Designing a minibinder against a BsuPI domain protein

A phenylalanine on one strand of the target is the landmark of this site, with much of a binder helix gathered around its ring. The target is the intracellular proteinase inhibitor BsuPI domain-containing protein of Lederbergia citrea, and the binder has 92 residues. All structures here are predictions, and the binding outcomes are computed from them rather than measured.

Target sequence: MINFRVTVNVEKNEAKFIFTAINQTNAELVLEFSTSQIFDFIIFNSDGQIIYQFSDGMFFLQAFQYVEIPKGQEKIWKAKWNYQKGSKRVDPGEYVVEAFLIPSRINGERVKQKITASAKFHIPE

Starting binder: DDFPEARNYDPLPDGEGYNLSLRLRKEDVPSSPEAIRRIVRAHFRAIRRRVGDDPRLRALFRLYPQQLREQLHRKLGIPLSVFEDNKKIAEQ

That phenylalanine is target Phe59, and Leu68, Gln71, Leu72, Lys75 and Leu76 of the binder's second helix lie against it. The binder's first strand and the following loop form backbone hydrogen bonds with target Phe59 and Gly57. Every swap is made in the binder and compared with the current lead, initially the starting design.

Trial 1. What does Phe3 to Val do to binding?

Result: It leaves predicted binding about unchanged. This loop residue has no steady target contact, so a smaller side chain may cost little. The variant cannot be confidently placed on the target and is not kept.

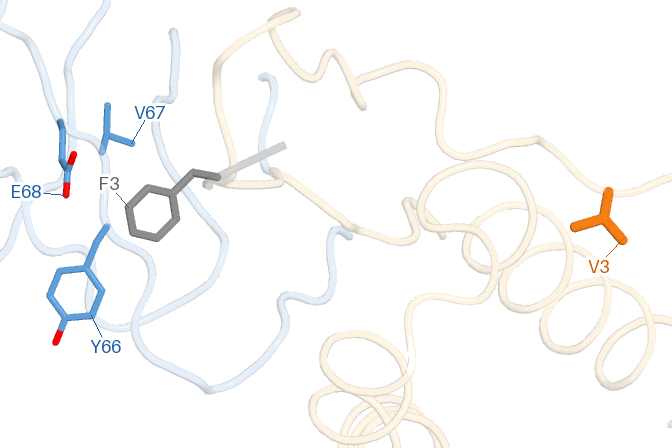
Phe3 to Val overlaid on the earlier pose near target Tyr66, Val67 and Glu68, with the old side chain gray, the new one orange and target residues blue. The close-ups each come from a single predicted structure, whose polar contacts are dashed; only those that persist from model to model count as bonds in the text.

Trial 2. Does Tyr18 to Phe make the binder less effective?

Result: No, it is predicted to be about equally effective. The swap removes a hydroxyl from a loop residue with no consistent target contact. The variant's pose is uncertain, and the lead stays.

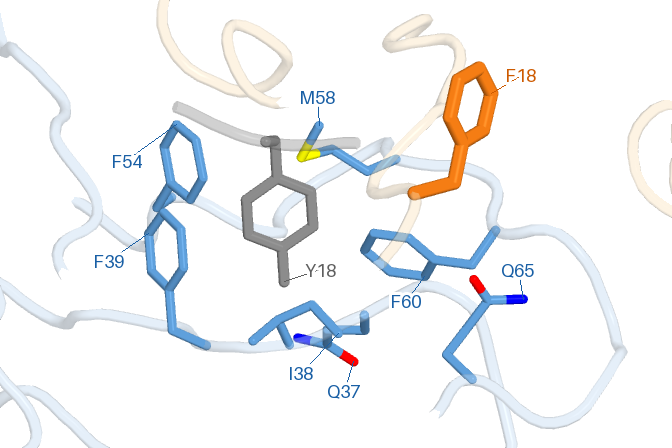
Tyr18 to Phe overlaid on the earlier pose near target Ile38, Phe39 and Phe54.

Trial 3. What happens if we go with Leu22 to His?

Result: Predicted binding gets weaker. Leu22 pairs its backbone with target Phe59. Histidine has the same backbone, so its polar ring may instead unsettle the binder's strand, though no reliable pose is available to check this.

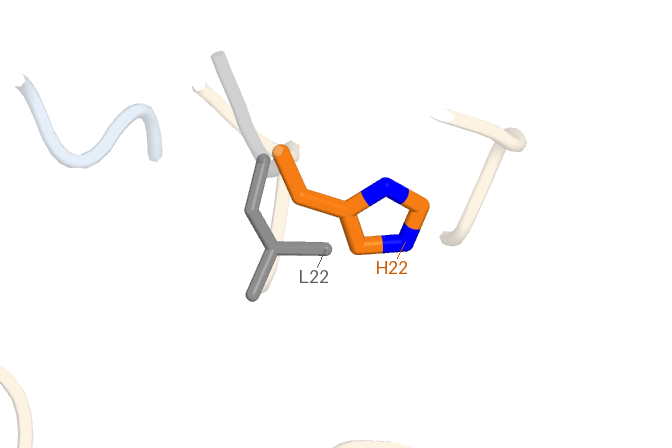
Leu22 to His, with no target residue close enough to draw.

Trial 4. Is Gln71 to Arg affinity-enhancing, affinity-reducing or neutral?

Result: Affinity-reducing, by prediction. Gln71 rests on target Phe59 from the second helix. A longer, charged side chain may fit poorly there, but the variant's placement is unresolved.

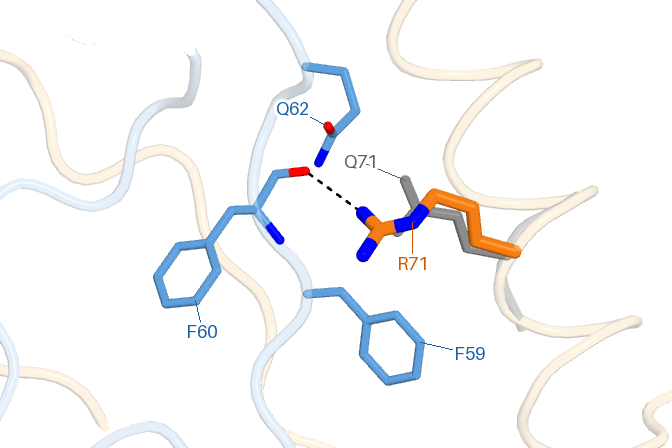
Gln71 to Arg beside target Phe59, Phe60 and Gln62.

Trial 5. In which direction do Leu22 to Ser and Gln67 to Asn push binding?

Result: Downward, in the model, with no dependable pose. Serine makes the strand position polar, as histidine did, while asparagine shortens a helix side chain that touches target Gln62. Either could be responsible.

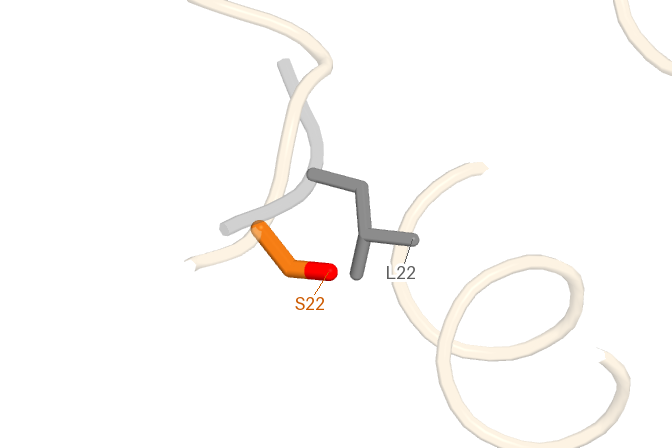
Leu22 to Ser, with no target residue near enough to show.

Trial 6. What do Glu16 to Gln and Lys75 to Glu do to binding?

Result: They impair predicted binding and leave the pose uncertain. Glu16, in a loop, has no steady target contact, whereas Lys75 lies against target Phe59. A carboxylate may suit that ring less than lysine's long carbon chain, but the swaps are not separated.

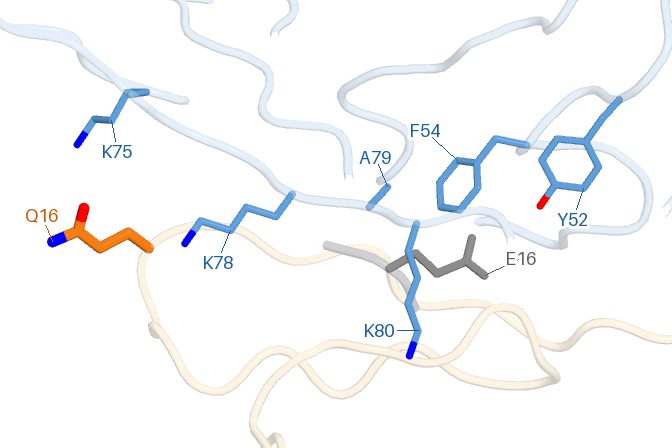
Glu16 to Gln overlaid on the earlier pose near target Tyr52, Phe54 and Lys78.

Trial 7. Does Leu20 to Phe make the binder less effective?

Result: No, it is predicted to be far more effective. Leu20, in the loop just before the strand, has no steady contact. Phe20 packs against target Leu61, pairs backbones with it, and forms another backbone hydrogen bond to target Ser36.

The pose shifts, bringing binder Tyr18 onto target Ile38 and taking binder Phe61 off target Leu61. The broad ring probably seats the loop so that backbone pairing can extend beyond the strand. This variant becomes the current lead.

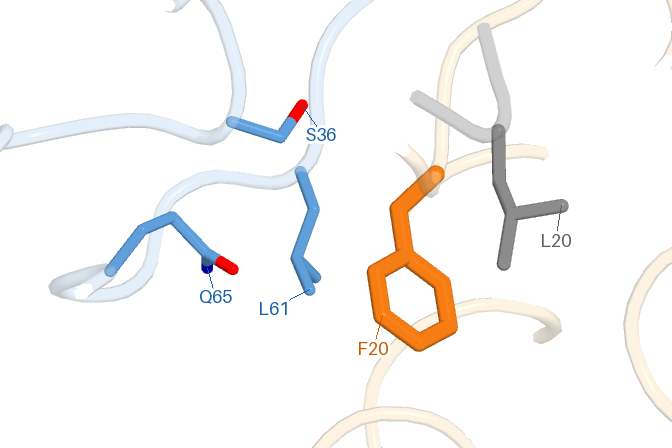
Leu20 to Phe beside target Ser36, Leu61 and Gln65.

Trial 8. What happens if we go with Glu16 to Ala and Leu68 to Phe?

Result: Predicted binding gets much weaker, and the pose becomes unreliable. Glu16 only grazes target Lys75 and Trp77, while Leu68 sits against target Phe59. A bulkier ring could crowd that helix face, although neither swap is tested alone.

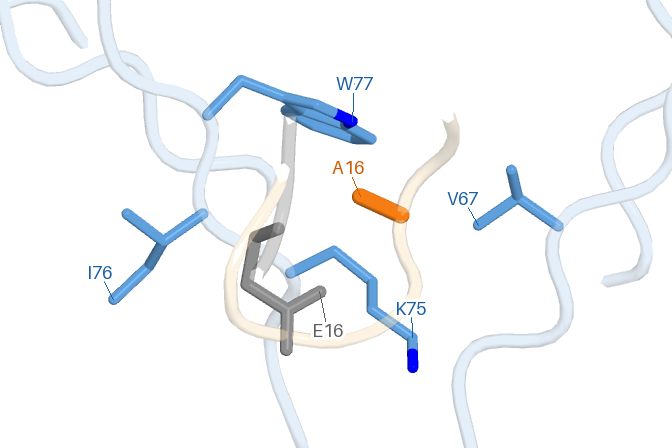
Glu16 to Ala overlaid on the earlier pose near target Lys75, Ile76 and Trp77.

Trial 9. How should Arg23 to Glu be classified?

Result: Strongly affinity-reducing, by prediction. From the strand, Arg23 hydrogen-bonds to the backbone of target Phe54 and lies along target Met58. Glutamate is shorter and cannot donate a side-chain hydrogen bond, which plausibly explains why no convincing pose remains.

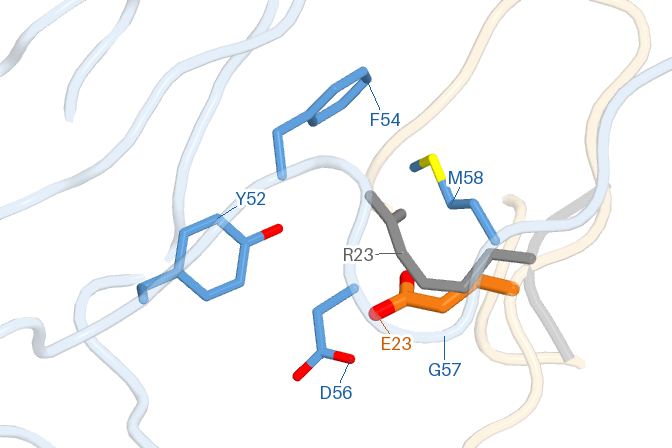
Arg23 to Glu beside target Phe54, Asp56 and Met58.

Trial 10. In which direction do Gln71 to Ile and Leu76 to Met push binding?

Result: Sharply downward, in the model. Both original residues touch target Phe59, and in this lead Gln71 also hydrogen-bonds to the backbone of target Phe60. Isoleucine lacks the amide for that bond, but with paired swaps and an uncertain pose the cause stays open.

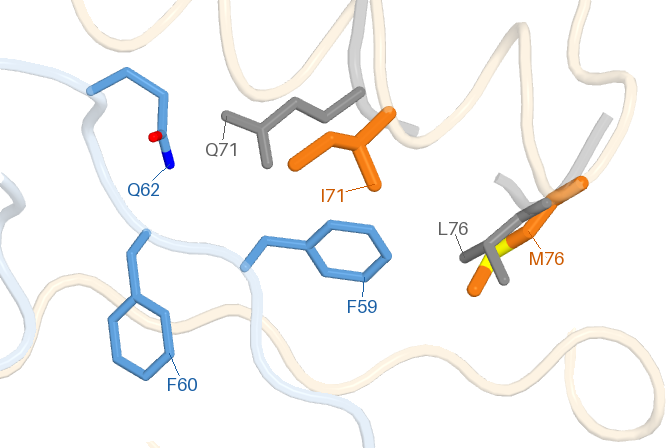
Gln71 to Ile and Leu76 to Met overlaid on the earlier pose near target Phe59, Phe60 and Gln62.

Trial 11. What do Phe20 to Met and Arg23 to Ile do to binding?

Result: They greatly impair predicted binding. Methionine replaces the ring on target Leu61 with a flexible chain, and isoleucine removes the group that reaches the backbone of target Phe54. Either loss might explain why the variant finds no clear placement.

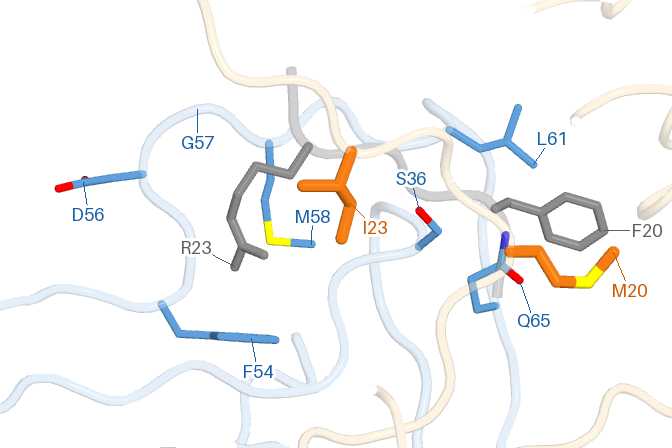
Phe20 to Met and Arg23 to Ile overlaid on the earlier pose near target Ser36, Phe54, Met58 and Leu61.

Trial 12. Does Phe20 to Gln make the binder less effective?

Result: Yes, it is predicted to be far less effective. Gln20 keeps none of the steady contacts with target Ser36 and Leu61. The pose shifts, and binder Tyr18 leaves target Phe39, Phe54 and Met58.

Binder Ser21 gains contacts with target Met58 and Phe59, and binder Phe61 returns to target Leu61, but these apparently fail to compensate. Since leucine and glutamine both leave position 20 disengaged, its backbone bonds seem to depend on the ring.

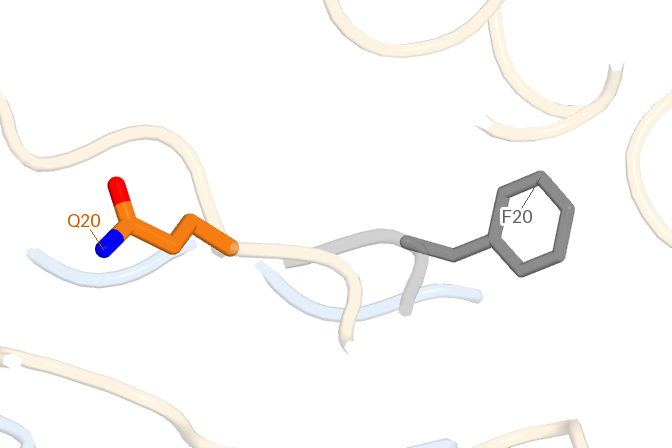
Phe20 to Gln with the old binder overlaid on the new pose and no target residue close enough to draw.

Trial 13. What happens if we go with Arg23 to Ile and Gln67 to Leu?

Result: Predicted binding gets much weaker, with no trustworthy pose. Arg23 bonds to the backbone of target Phe54, and Gln67 to that of target Gln62. Neither hydrocarbon replacement can supply such a bond, though their separate costs are unknown.

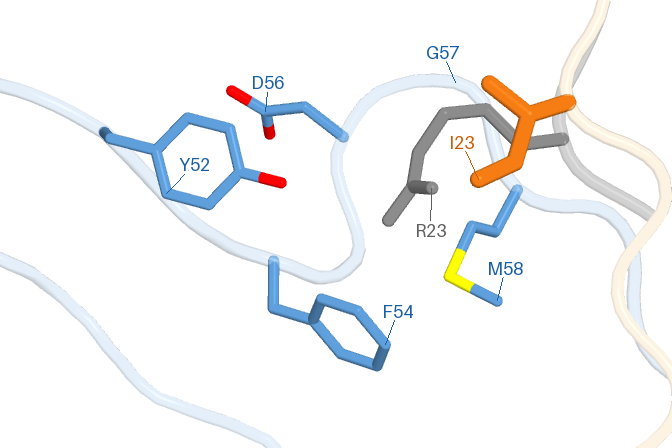
Arg23 to Ile overlaid on the earlier pose near target Phe54, Asp56 and Met58.

Trial 14. How should Leu24 to Ala with Gln71 to Val be classified?

Result: Strongly affinity-reducing, by prediction. Leu24, just past the strand, pairs backbones with target Gly57, and alanine may support that loop less well. Valine also removes the amide reaching target Phe60. The pose is too uncertain to distinguish these explanations.

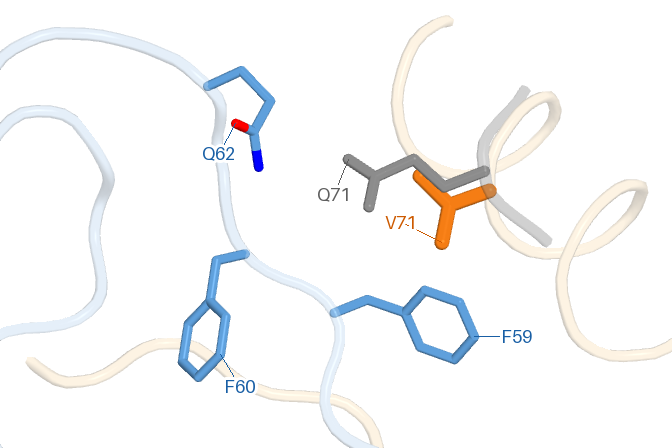
Gln71 to Val overlaid on the earlier pose near target Phe59, Phe60 and Gln62.

Trial 15. In which direction do Asn19 to Asp and Tyr64 to Glu push binding?

Result: Steeply downward, in the model, and the placement is unresolved. Loop residue Asn19 only brushes target Ser36, while helix residue Tyr64 covers target Leu61. Putting a charge against that leucine is probably unfavorable, but Asp19 may contribute too.

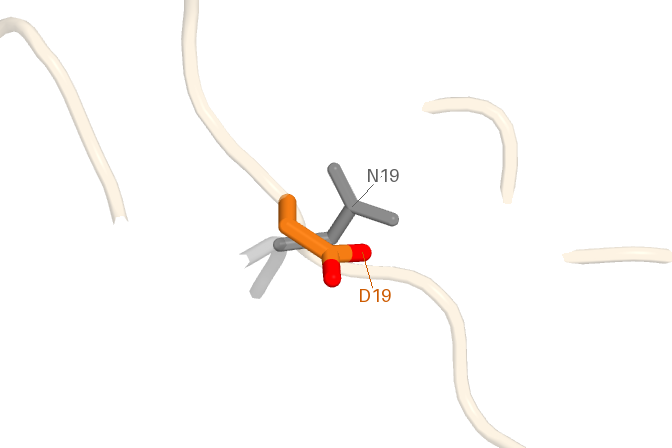
Asn19 to Asp, with no target residue within drawing range.

Trial 16. What does Leu76 to Ile do to binding?

Result: It leaves predicted binding essentially unchanged. Both side chains pack against target Phe59, suggesting that this helix position accepts either shape of a similarly sized hydrocarbon. The lead keeps Leu76.

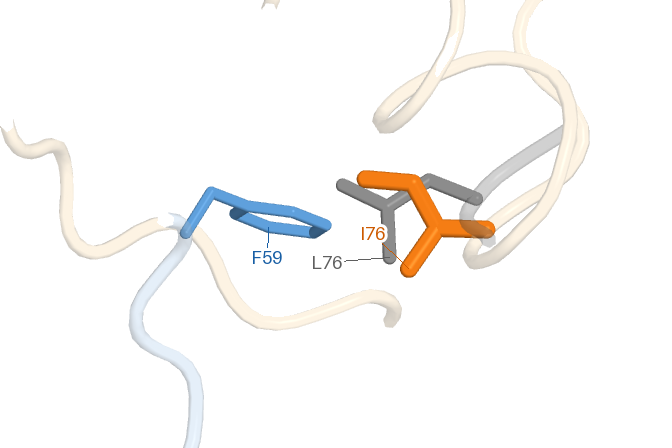
Leu76 to Ile beside target Phe59.

Trial 17. Do Arg7 to Asp and Tyr64 to Trp make the binder less effective?

Result: No, it is predicted to be more effective. Loop position 7 has no steady contact before or after. Tyr64 touches target Leu61, whereas Trp64 spans target Phe59, Phe60 and Leu61. Binder Phe3 also settles against target Lys78, Ala79 and Lys80.

The larger ring suits this hydrophobic stretch, though an indirect effect of Asp7 cannot be excluded. Both swaps are carried into the new lead.

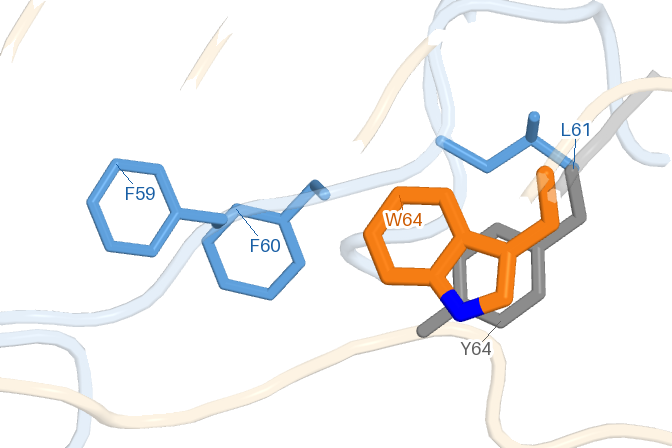
Tyr64 to Trp beside target Phe59, Phe60 and Leu61.

Trial 18. What happens if we go with Trp64 to Phe?

Result: Predicted binding gets much weaker. Phe64 reaches only target Leu61, as tyrosine did, and binder Phe3 loses its packing on target Lys16, Lys78 and Ala79. With Asp7 still present, this points to tryptophan's larger double ring as important.

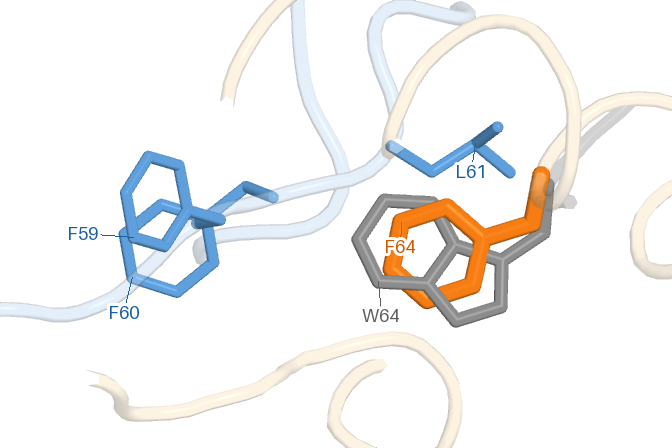
Trp64 to Phe beside target Phe59, Phe60 and Leu61.

Trial 19. How should Glu16 to Ser be classified?

Result: Neutral, by prediction. Glu16 skims target Ile76 and Trp77, and Ser16 skims target Phe54 and Met58 instead. Binder Phe3 loses contact with target Ala79 at no evident cost. The loop position appears peripheral, and the lead keeps Glu16.

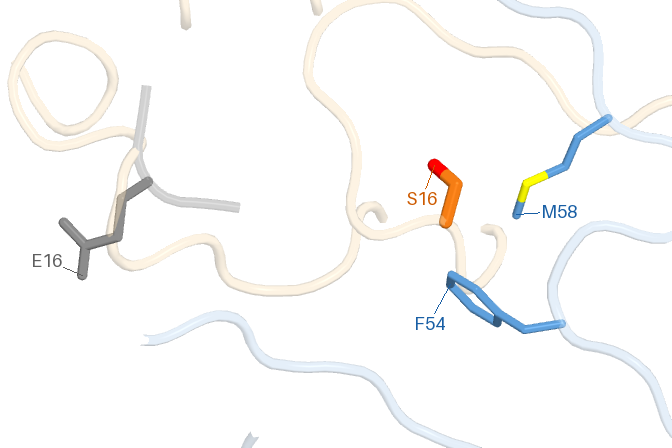
Glu16 to Ser near target Phe54 and Met58, with the old binder overlaid on the new pose.

The best design overall comes from trial 17 and carries Arg7 to Asp, Leu20 to Phe and Tyr64 to Trp. Its interface is confidently modelled, and its predicted binding is far better than the starting design's.

Final binder: DDFPEADNYDPLPDGEGYNFSLRLRKEDVPSSPEAIRRIVRAHFRAIRRRVGDDPRLRALFRLWPQQLREQLHRKLGIPLSVFEDNKKIAEQ

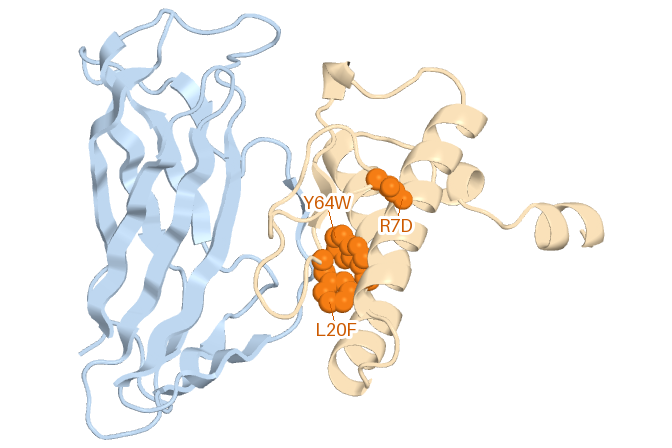
The final complex, with the target pale blue, the binder pale orange and side chains that differ from the start as orange spheres.

The predictions favor a binder that pairs its backbone with target Gly57, Phe59 and Leu61 and covers the neighboring hydrophobic side chains. The clearest preferences are phenylalanine at binder position 20, against target Leu61, and tryptophan at 64, across target Phe59 to Leu61. They also favor keeping Leu22 in the strand, Arg23 reaching the target backbone, and Gln71 beside target Phe59 and Phe60.

Evidence for keeping binder Leu24, Gln67, Leu68 and Lys75 comes only from paired swaps. Position 76 accepts leucine or isoleucine, and position 16 tolerates serine. At the edges, binder Phe3 packs on the target strand around Lys78, and salt bridges join binder Asp2 to target Lys78 and binder Arg56 to target Glu68, though their value in the final design is untested.

The predictions argue against giving up the ring at binder position 20, shrinking the ring at 64, making 22 polar, reversing the charge at 23, or replacing the amide at 71.